Researcher: The target is a haemophore haem-binding domain-containing protein from Mycobacteriaceae.

Target sequence: MGSAFAGALAAAMLCGSAGTAAAAPAGCTAADLARVSASVATDTETYLTAHSDVNEFFTSLKTMPAEQVQSSVESYMDSHPQVHDDLKKIRQPRNDLQKRCNWSSDELPD

Starting nanobody, numbered sequentially like the target: QVQLVESGGGLVQVGGSLRLSCVVSGSVSSTALMGWYRQAPGKRREMVADILSSGKIIYAGSVKGRFTISRDNAKKTSYLQMNNVKPEDTGVYYCRLVSSTSYWGQGTQVTVSS

Predicted structure:
Amino acid sequence: MGSAFAGALAAAMLCGSAGTAAAAPAGCTAADLARVSASVATDTETYLTAHSDVNEFFTSLKTMPAEQVQSSVESYMDSHPQVHDDLKKIRQPRNDLQKRCNWSSDELPD
Amino acid sequence: QVQLVESGGGLVQVGGSLRLSCVVSGSVSSTALMGWYRQAPGKRREMVADILSSGKIIYAGSVKGRFTISRDNAKKTSYLQMNNVKPEDTGVYYCRLVSSTSYWGQGTQVTVSS
């Protein structure tokens, strides 16, 4: 979960010429992002319910000092590669849409 | 009450194929996760495959490419197609349904013989 890189890595040079910021591809509305985010949230919820050890780990982060959270998540994922792969697959549709549509977290409704 | 009933287990030769079925009865959310889990003697129960609420499928690395999970929502049935089975696939296979809580079937034995 190395979230040091926001949607700013959405490859503006990849737009080819002149990065026309408002010429969004089809399927890049705020409603599209909300729909994909809701689907990801539902999959995440049922996955954590099905995998209680994973749920307990992420729940424990609530009581952890903020500066320790990132390293703890990285350590957990390094020792649990199946969980890491599973969560990446679950989150991929939102991450793909954010990159393709050049969304940043500052621009998201809610 | 939600009940899950597995069928299709049995003896299968190494390299062979077997298809497991799980029928769900009772009131079930169409967004529930359906999965197959297995337990070998002396080991913890492990995920084999999950169909997530979105329809996205997750497999354990040890079965990827050999097993296929599917569901028929109209029949409330989950299937696990097991191809090219190996001795390490021997165990009790459990159907699982997850919504606000987990439901398990009784298990069906799969034994891979050489």
């Amino acid at each position: 979960m190395g979230s040091a890189f926001a949607g700013a890595l959405a490859a503006a040079m990849l737009c080819g010429s002149a990065g026309t910021a408002a010429a969004a591809p089809a399927g890049c509305t705020a409603a599209d992002l909300a729909r994909v985010s809701a689907s990801v949230a539902t999959d995440t919820e049922t996955y954590l319910t099905a995998h209680s050890d994973v749920n307990e780990f992420f729940t424990s982060l609530k009581t952890m000092p903020a500066e320790q959270v990132q390293s703890s998540v990285e350590s957990y994922m390094d020792s649990h590669p199946q969980v890491h792969d599973d969560l990446k697959k679950i989150r991929q549709p939102r991450n793909d849409l954010q990159k393709r549509c050049n969304w940043s977290s500052d621009e998201l409704p809610d | 009450q939600v009940q899950l009933v597995e069928s299709g287990g049995g003896l299968v030769q190494v390299g062979g194929s077997l298809r497991l079925s799980c029928v769900v009865s009772g009131s079930v959310s169409s967004t529930a996760l359906m999965g197959w889990y297995r337990q070998a003697p002396g080991k913890r129960r492990e995920m084999v495959a999950d169909i997530l609420s979105s329809g996205k499928i997750i497999y354990a690395g040890s079965v990827k490419g050999r097993f296929t999970i599917s569901r028929d929502n109209a029949k409330k049935t989950s299937y696990l197609q097991m191809n090219n089975v190996k001795p390490e696939d021997t165990g009790v296979y459990y159907c699982r349904l997850v919504s606000s809580t987990s439901y398990w079937g009784q298990g069906t034995q799969v034994t891979v013989s050489s």

Modeller: Every structure and binding verdict here comes from computation, not experiment.

Researcher: What does Ile57Glu, in the nanobody's CDR2, do?

Modeller: It is predicted to bind better. Ile57 has no steady contact with the target, whereas Glu57 makes a backbone hydrogen bond to the target's Lys89. An acid may also be welcome near that lysine. The gain comes despite two losses: the binder's Ser53 gives up its backbone hydrogen bond to target Asp43, and its Ile58 stops touching target Ile90. This design becomes the template, the one that further swaps build on.

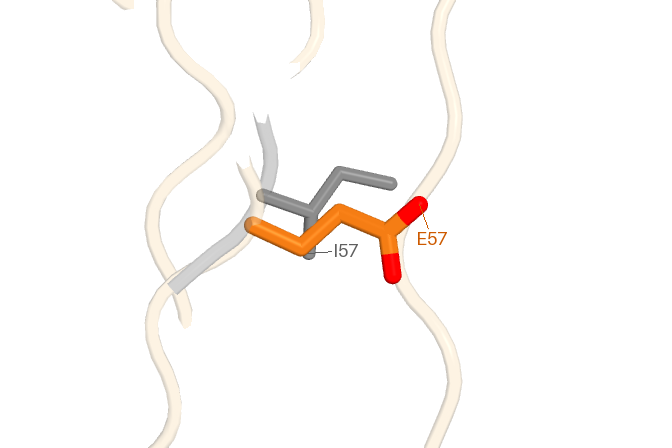
Ile57Glu, with the old side chain gray and the new one orange; target residues are blue in the close-ups, but none is near enough to appear here. Only one of the repeated predictions is pictured each time, with dashes for its possible hydrogen bonds; only those that persist from model to model count as bonds in the text.

Researcher: And Ser54Arg, in the same loop?

Modeller: That design is far less likely to bind, by the model. Ser54 hydrogen-bonds to the target's Asp43, and with arginine the nanobody finds no reliable placement. Pairing arginine with an aspartate looks attractive on paper, but the long side chain probably cannot reproduce serine's short-range bond. The template keeps Ser54.

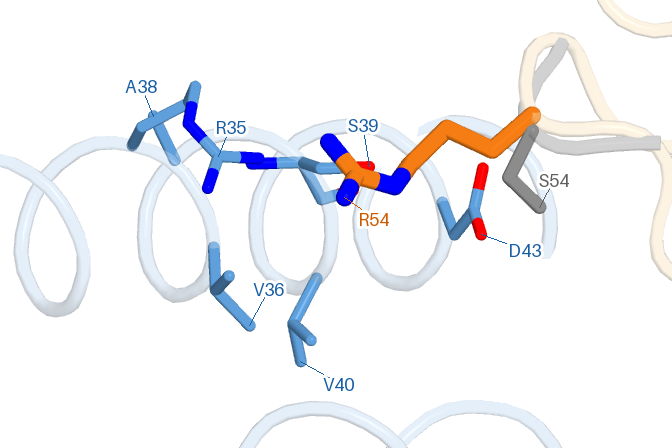
Ser54Arg overlaid on the template's pose, near target Arg35, Ser39 and Asp43.

Researcher: What about Leu33Ile in CDR1, together with Glu57Ile?

Modeller: The pair is expected to hurt badly. In the template, Leu33 rests against the target's Thr46 and Ala50, and Glu57 has its backbone bond to Lys89. The variant has no dependable pose. Since the starting nanobody docks with Ile57, suspicion falls on position 33, though that swap isn't isolated. Neither is kept.

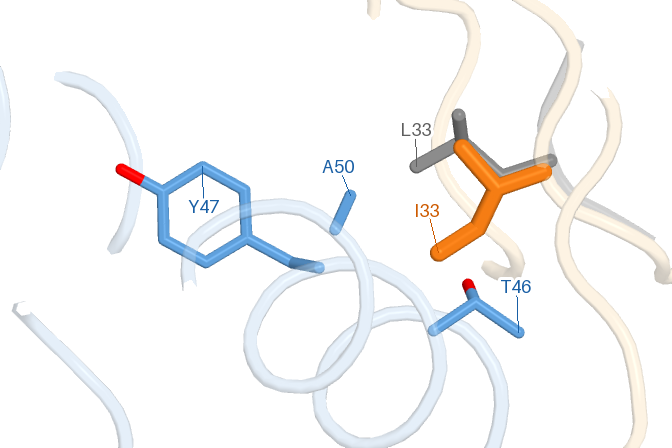
Leu33Ile overlaid on the template's pose, beside target Thr46, Tyr47 and Ala50.

Researcher: Suppose the only swap is Leu33Val.

Modeller: Predicted binding is much weaker, and the model cannot settle on a complex. Valine is still hydrophobic, but it is shorter and branches right next to the backbone. I infer that covering the target's Thr46 and Ala50 depends on leucine's reach and shape. Leu33 stays.

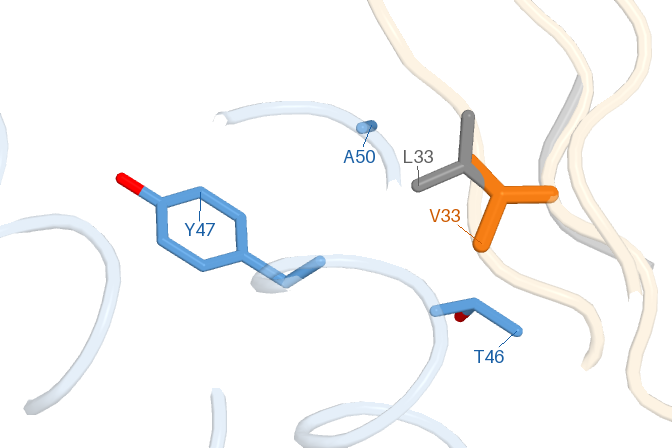
Leu33Val overlaid on the template's pose, with target Thr46, Tyr47 and Ala50.

Researcher: How does Ser53Ala in CDR2 fare alongside Val98Asp in CDR3?

Modeller: The design is predicted to bind far worse, so the template stands. Ser53 only grazes the target's Thr42 and Asp43, while Val98 lies against Thr49 and Ala50. No convincing pose remains. Pressing a charge onto that small, uncharged patch could be costly, because aspartate would shed water without gaining a partner, but Ser53Ala may contribute too.

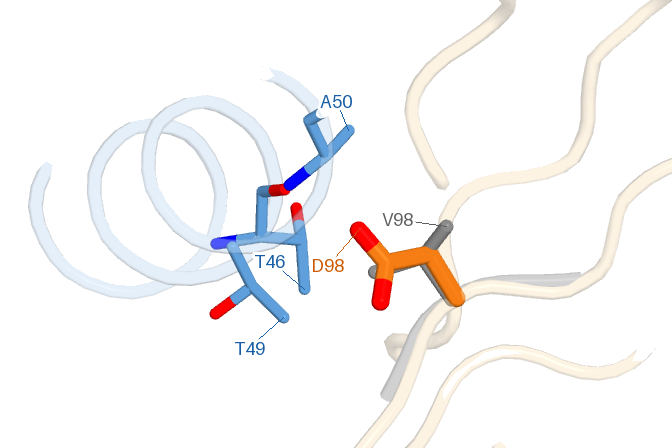
Val98Asp overlaid on the template's pose, next to target Thr46, Thr49 and Ala50.

Researcher: And Leu33Ile with Val98Pro?

Modeller: By the model, binding becomes much less likely. The binder's Leu33 and Val98 both touch target Ala50, flanked by Thr46 and Thr49, so two parts of one patch change at once, and the docking becomes uncertain. Proline also restricts the backbone and might reshape CDR3. The effects can't be separated, and both swaps are dropped.

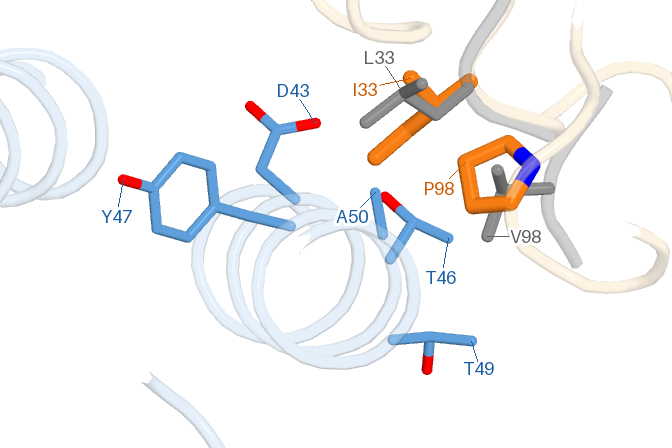
Val98Pro and Leu33Ile overlaid on the template's pose, around target Thr46, Thr49 and Ala50.

Researcher: What happens with Leu33Gln plus Asp50Pro, at the start of CDR2?

Modeller: This one is predicted to bind worse, and it docks differently. Where Leu33 offered nonpolar contact, Gln33 hydrogen-bonds to the target's Asp43, Thr46 and the backbone of Thr42, while still lying against Thr46. The binder's Asp50 had a hydrogen bond to target His51; Pro50 sits against Thr46 instead. New hydrogen bonds need not add up to a better interface when the pose shifts and old contacts go. The template is unchanged.

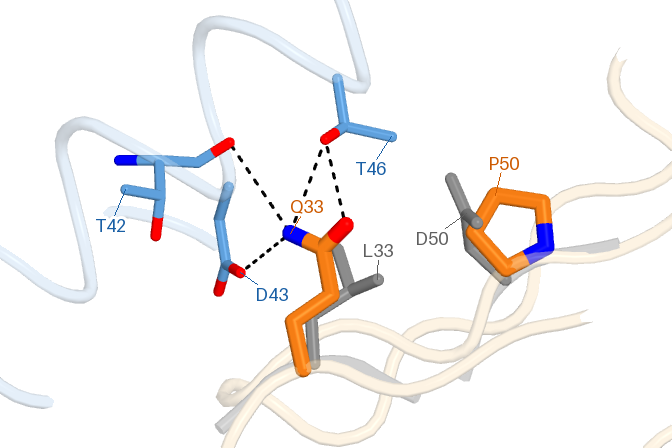
Leu33Gln and Asp50Pro, with the template laid onto the variant's pose, near target Thr42, Asp43 and Thr46.

Researcher: Take Leu52Ile in CDR2 and Ser99Asn in CDR3.

Modeller: Together they are expected to hurt a great deal. Leu52 bridges the target's Asp43 and Ile90, whereas Ser99 just brushes Glu45 and Thr49. The model cannot place the variant with confidence. Isoleucine's earlier branch might spoil the fit at the more engaged position, but asparagine isn't cleared. Neither carries forward.

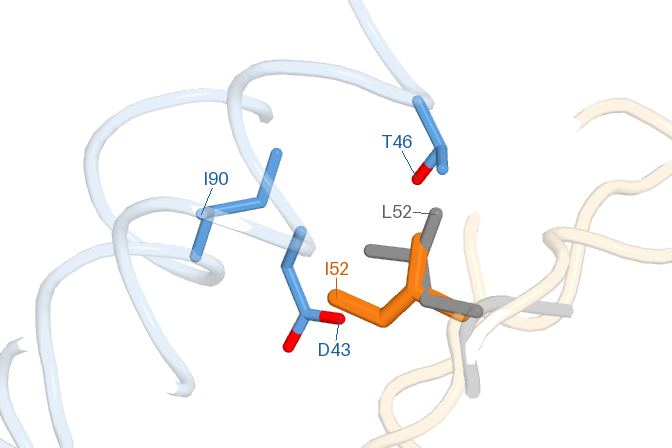
Leu52Ile beside target Asp43, Thr46 and Ile90.

Researcher: What does Arg96Met do in CDR3?

Modeller: It is predicted to bind much more weakly, with no trustworthy pose. Arg96 both leans on the target's Ala50 and hydrogen-bonds to its backbone. Methionine is similarly long and flexible, but it has no charge and cannot donate that bond, which suggests the polar tip matters. Arg96 is retained.

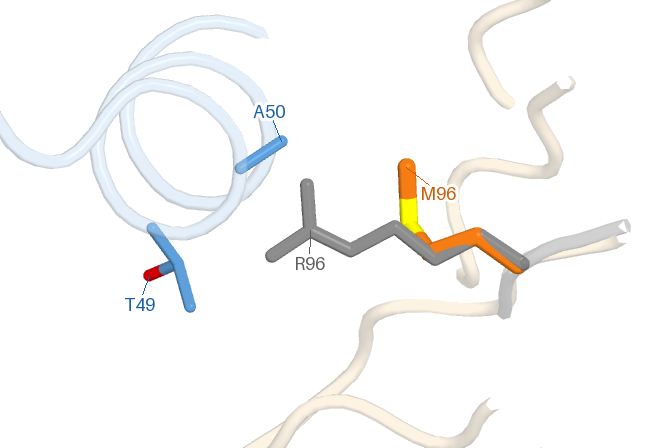
Arg96Met near target Thr49 and Ala50.

Researcher: How about Thr31Lys in CDR1 with Ile58Leu in CDR2?

Modeller: That design is predicted to bind more tightly. Lys31 touches the target's Thr42, just as threonine did. Leu58 keeps isoleucine's contacts with target Tyr47 and Asp86 and adds Lys89, perhaps because its branch lies farther out. Meanwhile Glu57 loses its backbone bond to Lys89, and the binder's framework Lys64 comes close to that same lysine, an unfavorable pairing of charges. Broader packing at 58 could explain the gain, but neither swap can claim it alone. Both enter the template.

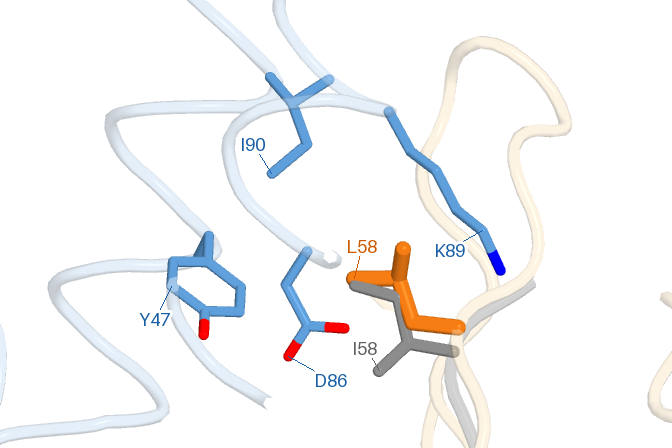
Ile58Leu among target Tyr47, Asp86, Lys89 and Ile90.

Researcher: What comes of Ser54Gly on that template?

Modeller: The model makes binding far less likely. Here Ser54 holds the target's Asp43 through both a side-chain and a backbone hydrogen bond, and Gly54 keeps no steady target contact. Removing the hydroxyl accounts for one bond, and glycine's flexibility may loosen the other. Serine stays.

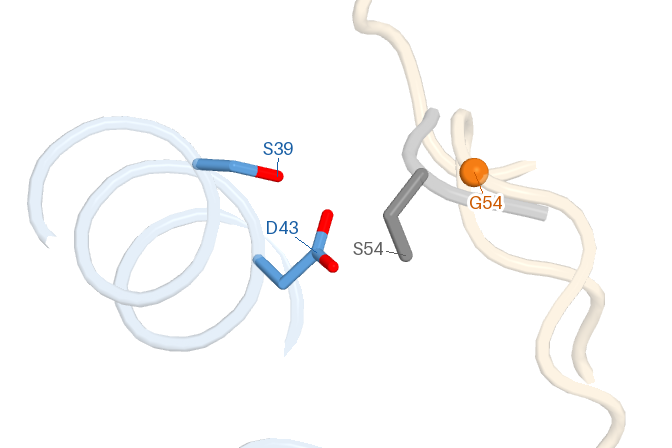
Ser54Gly near target Ser39 and Asp43.

Researcher: And Ser54Arg combined with Leu58Ala?

Modeller: Much worse binding is predicted, and the pair is discarded. Arginine displaces the serine that bonds to target Asp43, while alanine removes most of the side chain that spans Tyr47, Asp86 and Lys89. No clear pose emerges. Ser54Arg was already very damaging alone on an earlier template, so this says little about Leu58Ala itself.

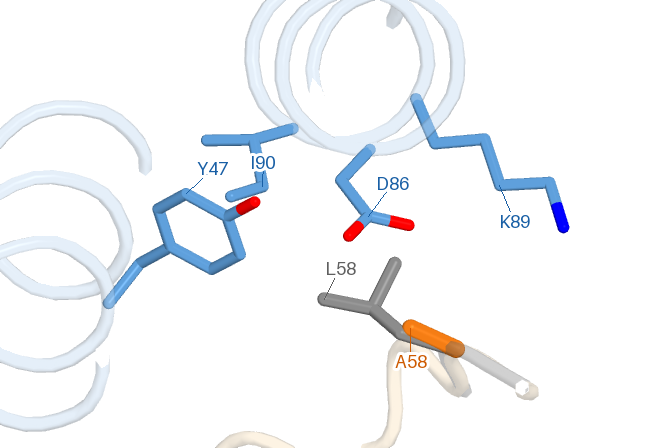
Leu58Ala overlaid on the template's pose, with target Tyr47, Asp86, Lys89 and Ile90.

Researcher: What about Ser54Thr?

Modeller: It is predicted to bind more weakly. Thr54 preserves a hydrogen bond to the target's Asp43 and presses against it, but serine's backbone bond is gone. The added methyl may nudge the loop out of position. A hydroxyl alone apparently isn't enough, so the template keeps the smaller serine.

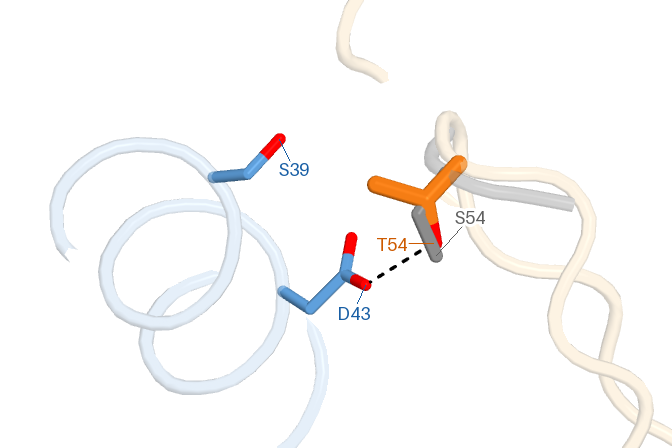
Ser54Thr beside target Ser39 and Asp43.

Researcher: How does Leu52Phe turn out?

Modeller: The swap is expected to hurt. Phe52 retains leucine's contacts with the target's Asp43 and Ile90 and also reaches Tyr47. Elsewhere, though, the binder loses Asp50's hydrogen bond to His51, Ser54's backbone bond to Asp43 and Tyr59's backbone bond to Gln82. The ring plausibly props the surfaces apart, buying local packing at the expense of bonds along CDR2. Leu52 remains.

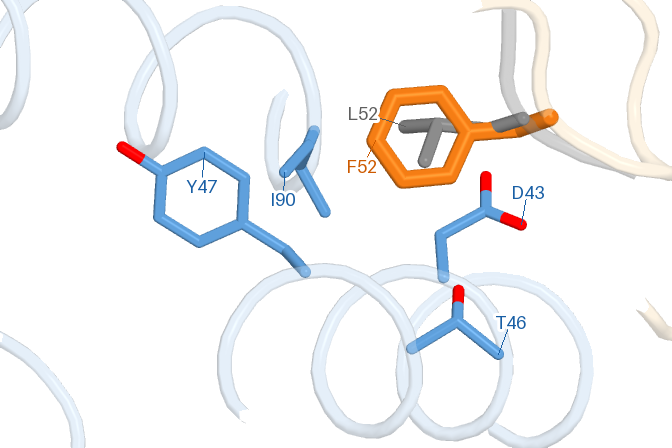
Leu52Phe among target Asp43, Thr46, Tyr47 and Ile90.

Researcher: And Leu33Gly?

Modeller: This design is predicted to bind far more weakly and isn't kept. Leu33 lies against target Thr46 in the current template, and with glycine the complex has no well-defined arrangement. As with valine, the likely problem is losing the side chain that fits this face of the helix.

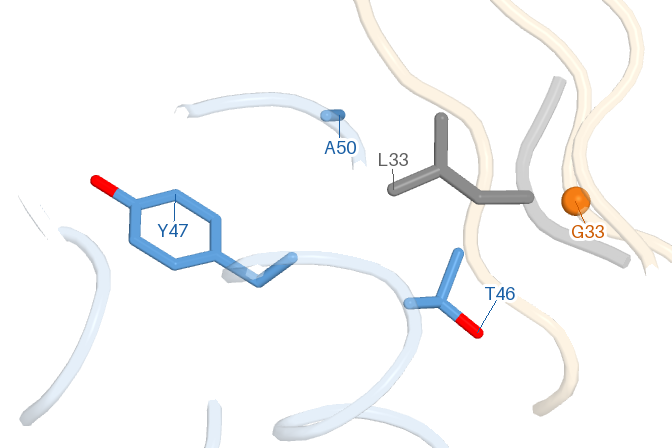
Leu33Gly facing target Thr46, Tyr47 and Ala50.

Researcher: What does Lys56Leu do in CDR2?

Modeller: It is predicted to bind better. Lys56 touches the target's Pro93 in this template, while Leu56 settles against Lys89 and Ile90. Leucine suits both isoleucine and the hydrocarbon stem of a lysine, and the swap removes a positive charge from Lys89's neighborhood. The binder's Lys64 also gains a salt bridge to target Asp85. Any of these may contribute, and Leu56 joins the template.

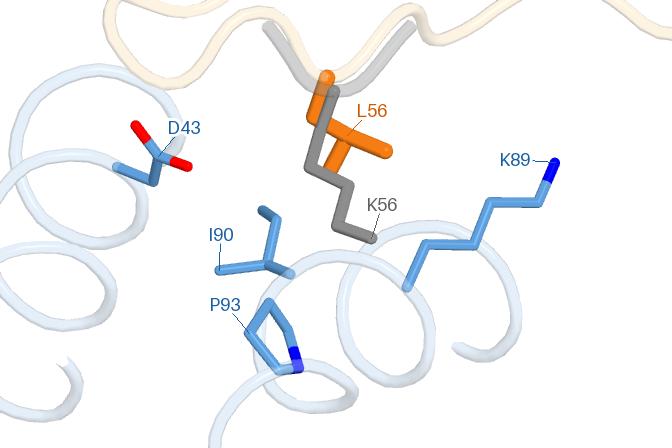
Lys56Leu with target Asp43, Lys89, Ile90 and Pro93.

Researcher: Consider Asp50Asn together with Ser54Tyr.

Modeller: That combination is far less likely to bind, by the model. The binder's Asp50 bonds to target His51 and its Ser54 to Asp43; with both replaced, no credible pose appears. Tyrosine's bulk is suspect, given the other results at 54. Asparagine can still hydrogen-bond but lacks the charge, and its own effect is unknown. The template stands.

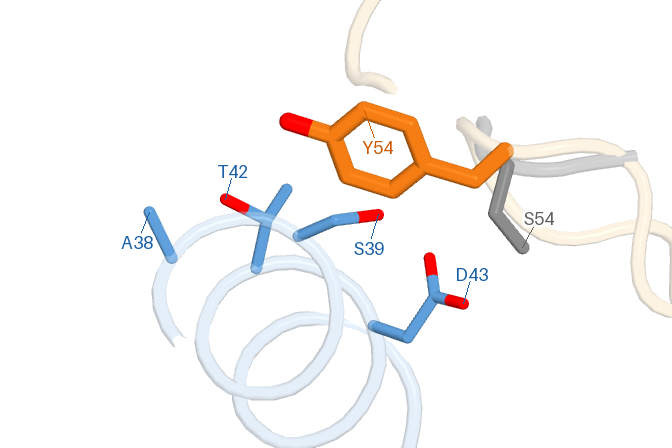
Ser54Tyr overlaid on the template's pose, near target Ser39, Thr42 and Asp43.

Researcher: What about Ser54Arg alone, now that Leu56 is present?

Modeller: It is predicted to bind worse, though the drop is less severe than before and the nanobody does dock. Arg54 lies against the target's Ser39, with neither serine's hydrogen bond to Asp43 nor a salt bridge in its place. The binder also loses Gly61's backbone bond to Gln82 and Lys64's salt bridge to Asp85, suggesting that the disturbance spreads across the interface. Ser54 is kept.

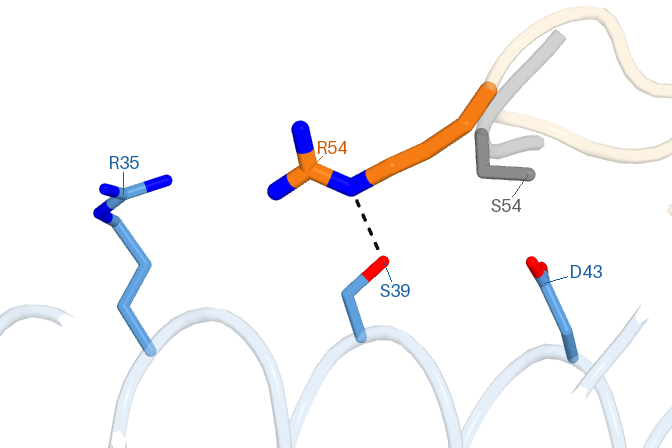
Ser54Arg near target Arg35, Ser39 and Asp43.

Researcher: Which design is best overall?

Modeller: The template carrying Thr31Lys, Lys56Leu, Ile57Glu and Ile58Leu. It is predicted to bind far better than the starting nanobody, although confidence in its interface is only moderate. Glu57 no longer makes a steady target contact, so contacts don't show what it still contributes.

Its sequence is: QVQLVESGGGLVQVGGSLRLSCVVSGSVSSKALMGWYRQAPGKRREMVADILSSGLELYAGSVKGRFTISRDNAKKTSYLQMNNVKPEDTGVYYCRLVSSTSYWGQGTQVTVSS

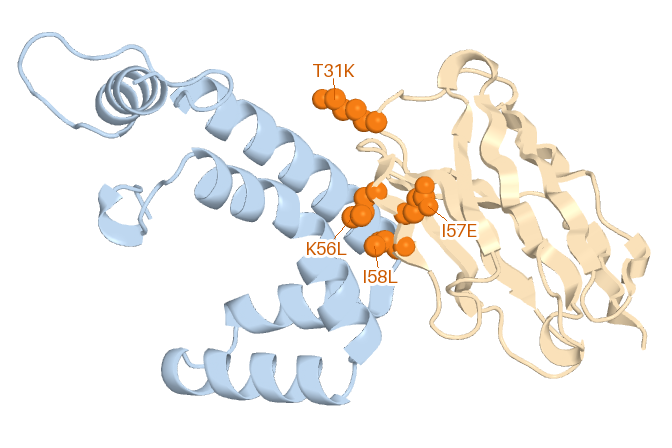
The whole final complex, with the target pale blue, the binder pale orange and the side chains that differ from the start as orange spheres.

Researcher: What does this target want from a binder?

Modeller: The predictions favor a close fit to two helical stretches. On the one from the target's Thr42 to Ala50, they favor leucine at binder position 33 and a small hydrogen-bonding serine at 54, facing Asp43. Arg96 supplies a bond to Ala50's backbone, with nonpolar Val98 alongside. Just beyond, the binder's Asp50 bonds to His51 and its Met47 rests against it. The evidence for Val98 and Asp50 comes only from paired swaps.

On the stretch from the target's Gln82 to Ile90, they favor medium-sized hydrophobic side chains: Leu52 linking Ile90 to Asp43, Leu56 on Lys89 and Ile90, and Leu58 across Tyr47, Asp86 and Lys89. Backbone bonds from the binder's Tyr59 and Gly61 to Gln82, and Lys64's salt bridge to Asp85, complete that side.

They argue against shrinking Leu33, enlarging or removing Ser54's side chain, putting a bulky ring at 52, or stripping Arg96 of its polar tip. An added contact is not expected to help if it costs the hydrogen bonds around it.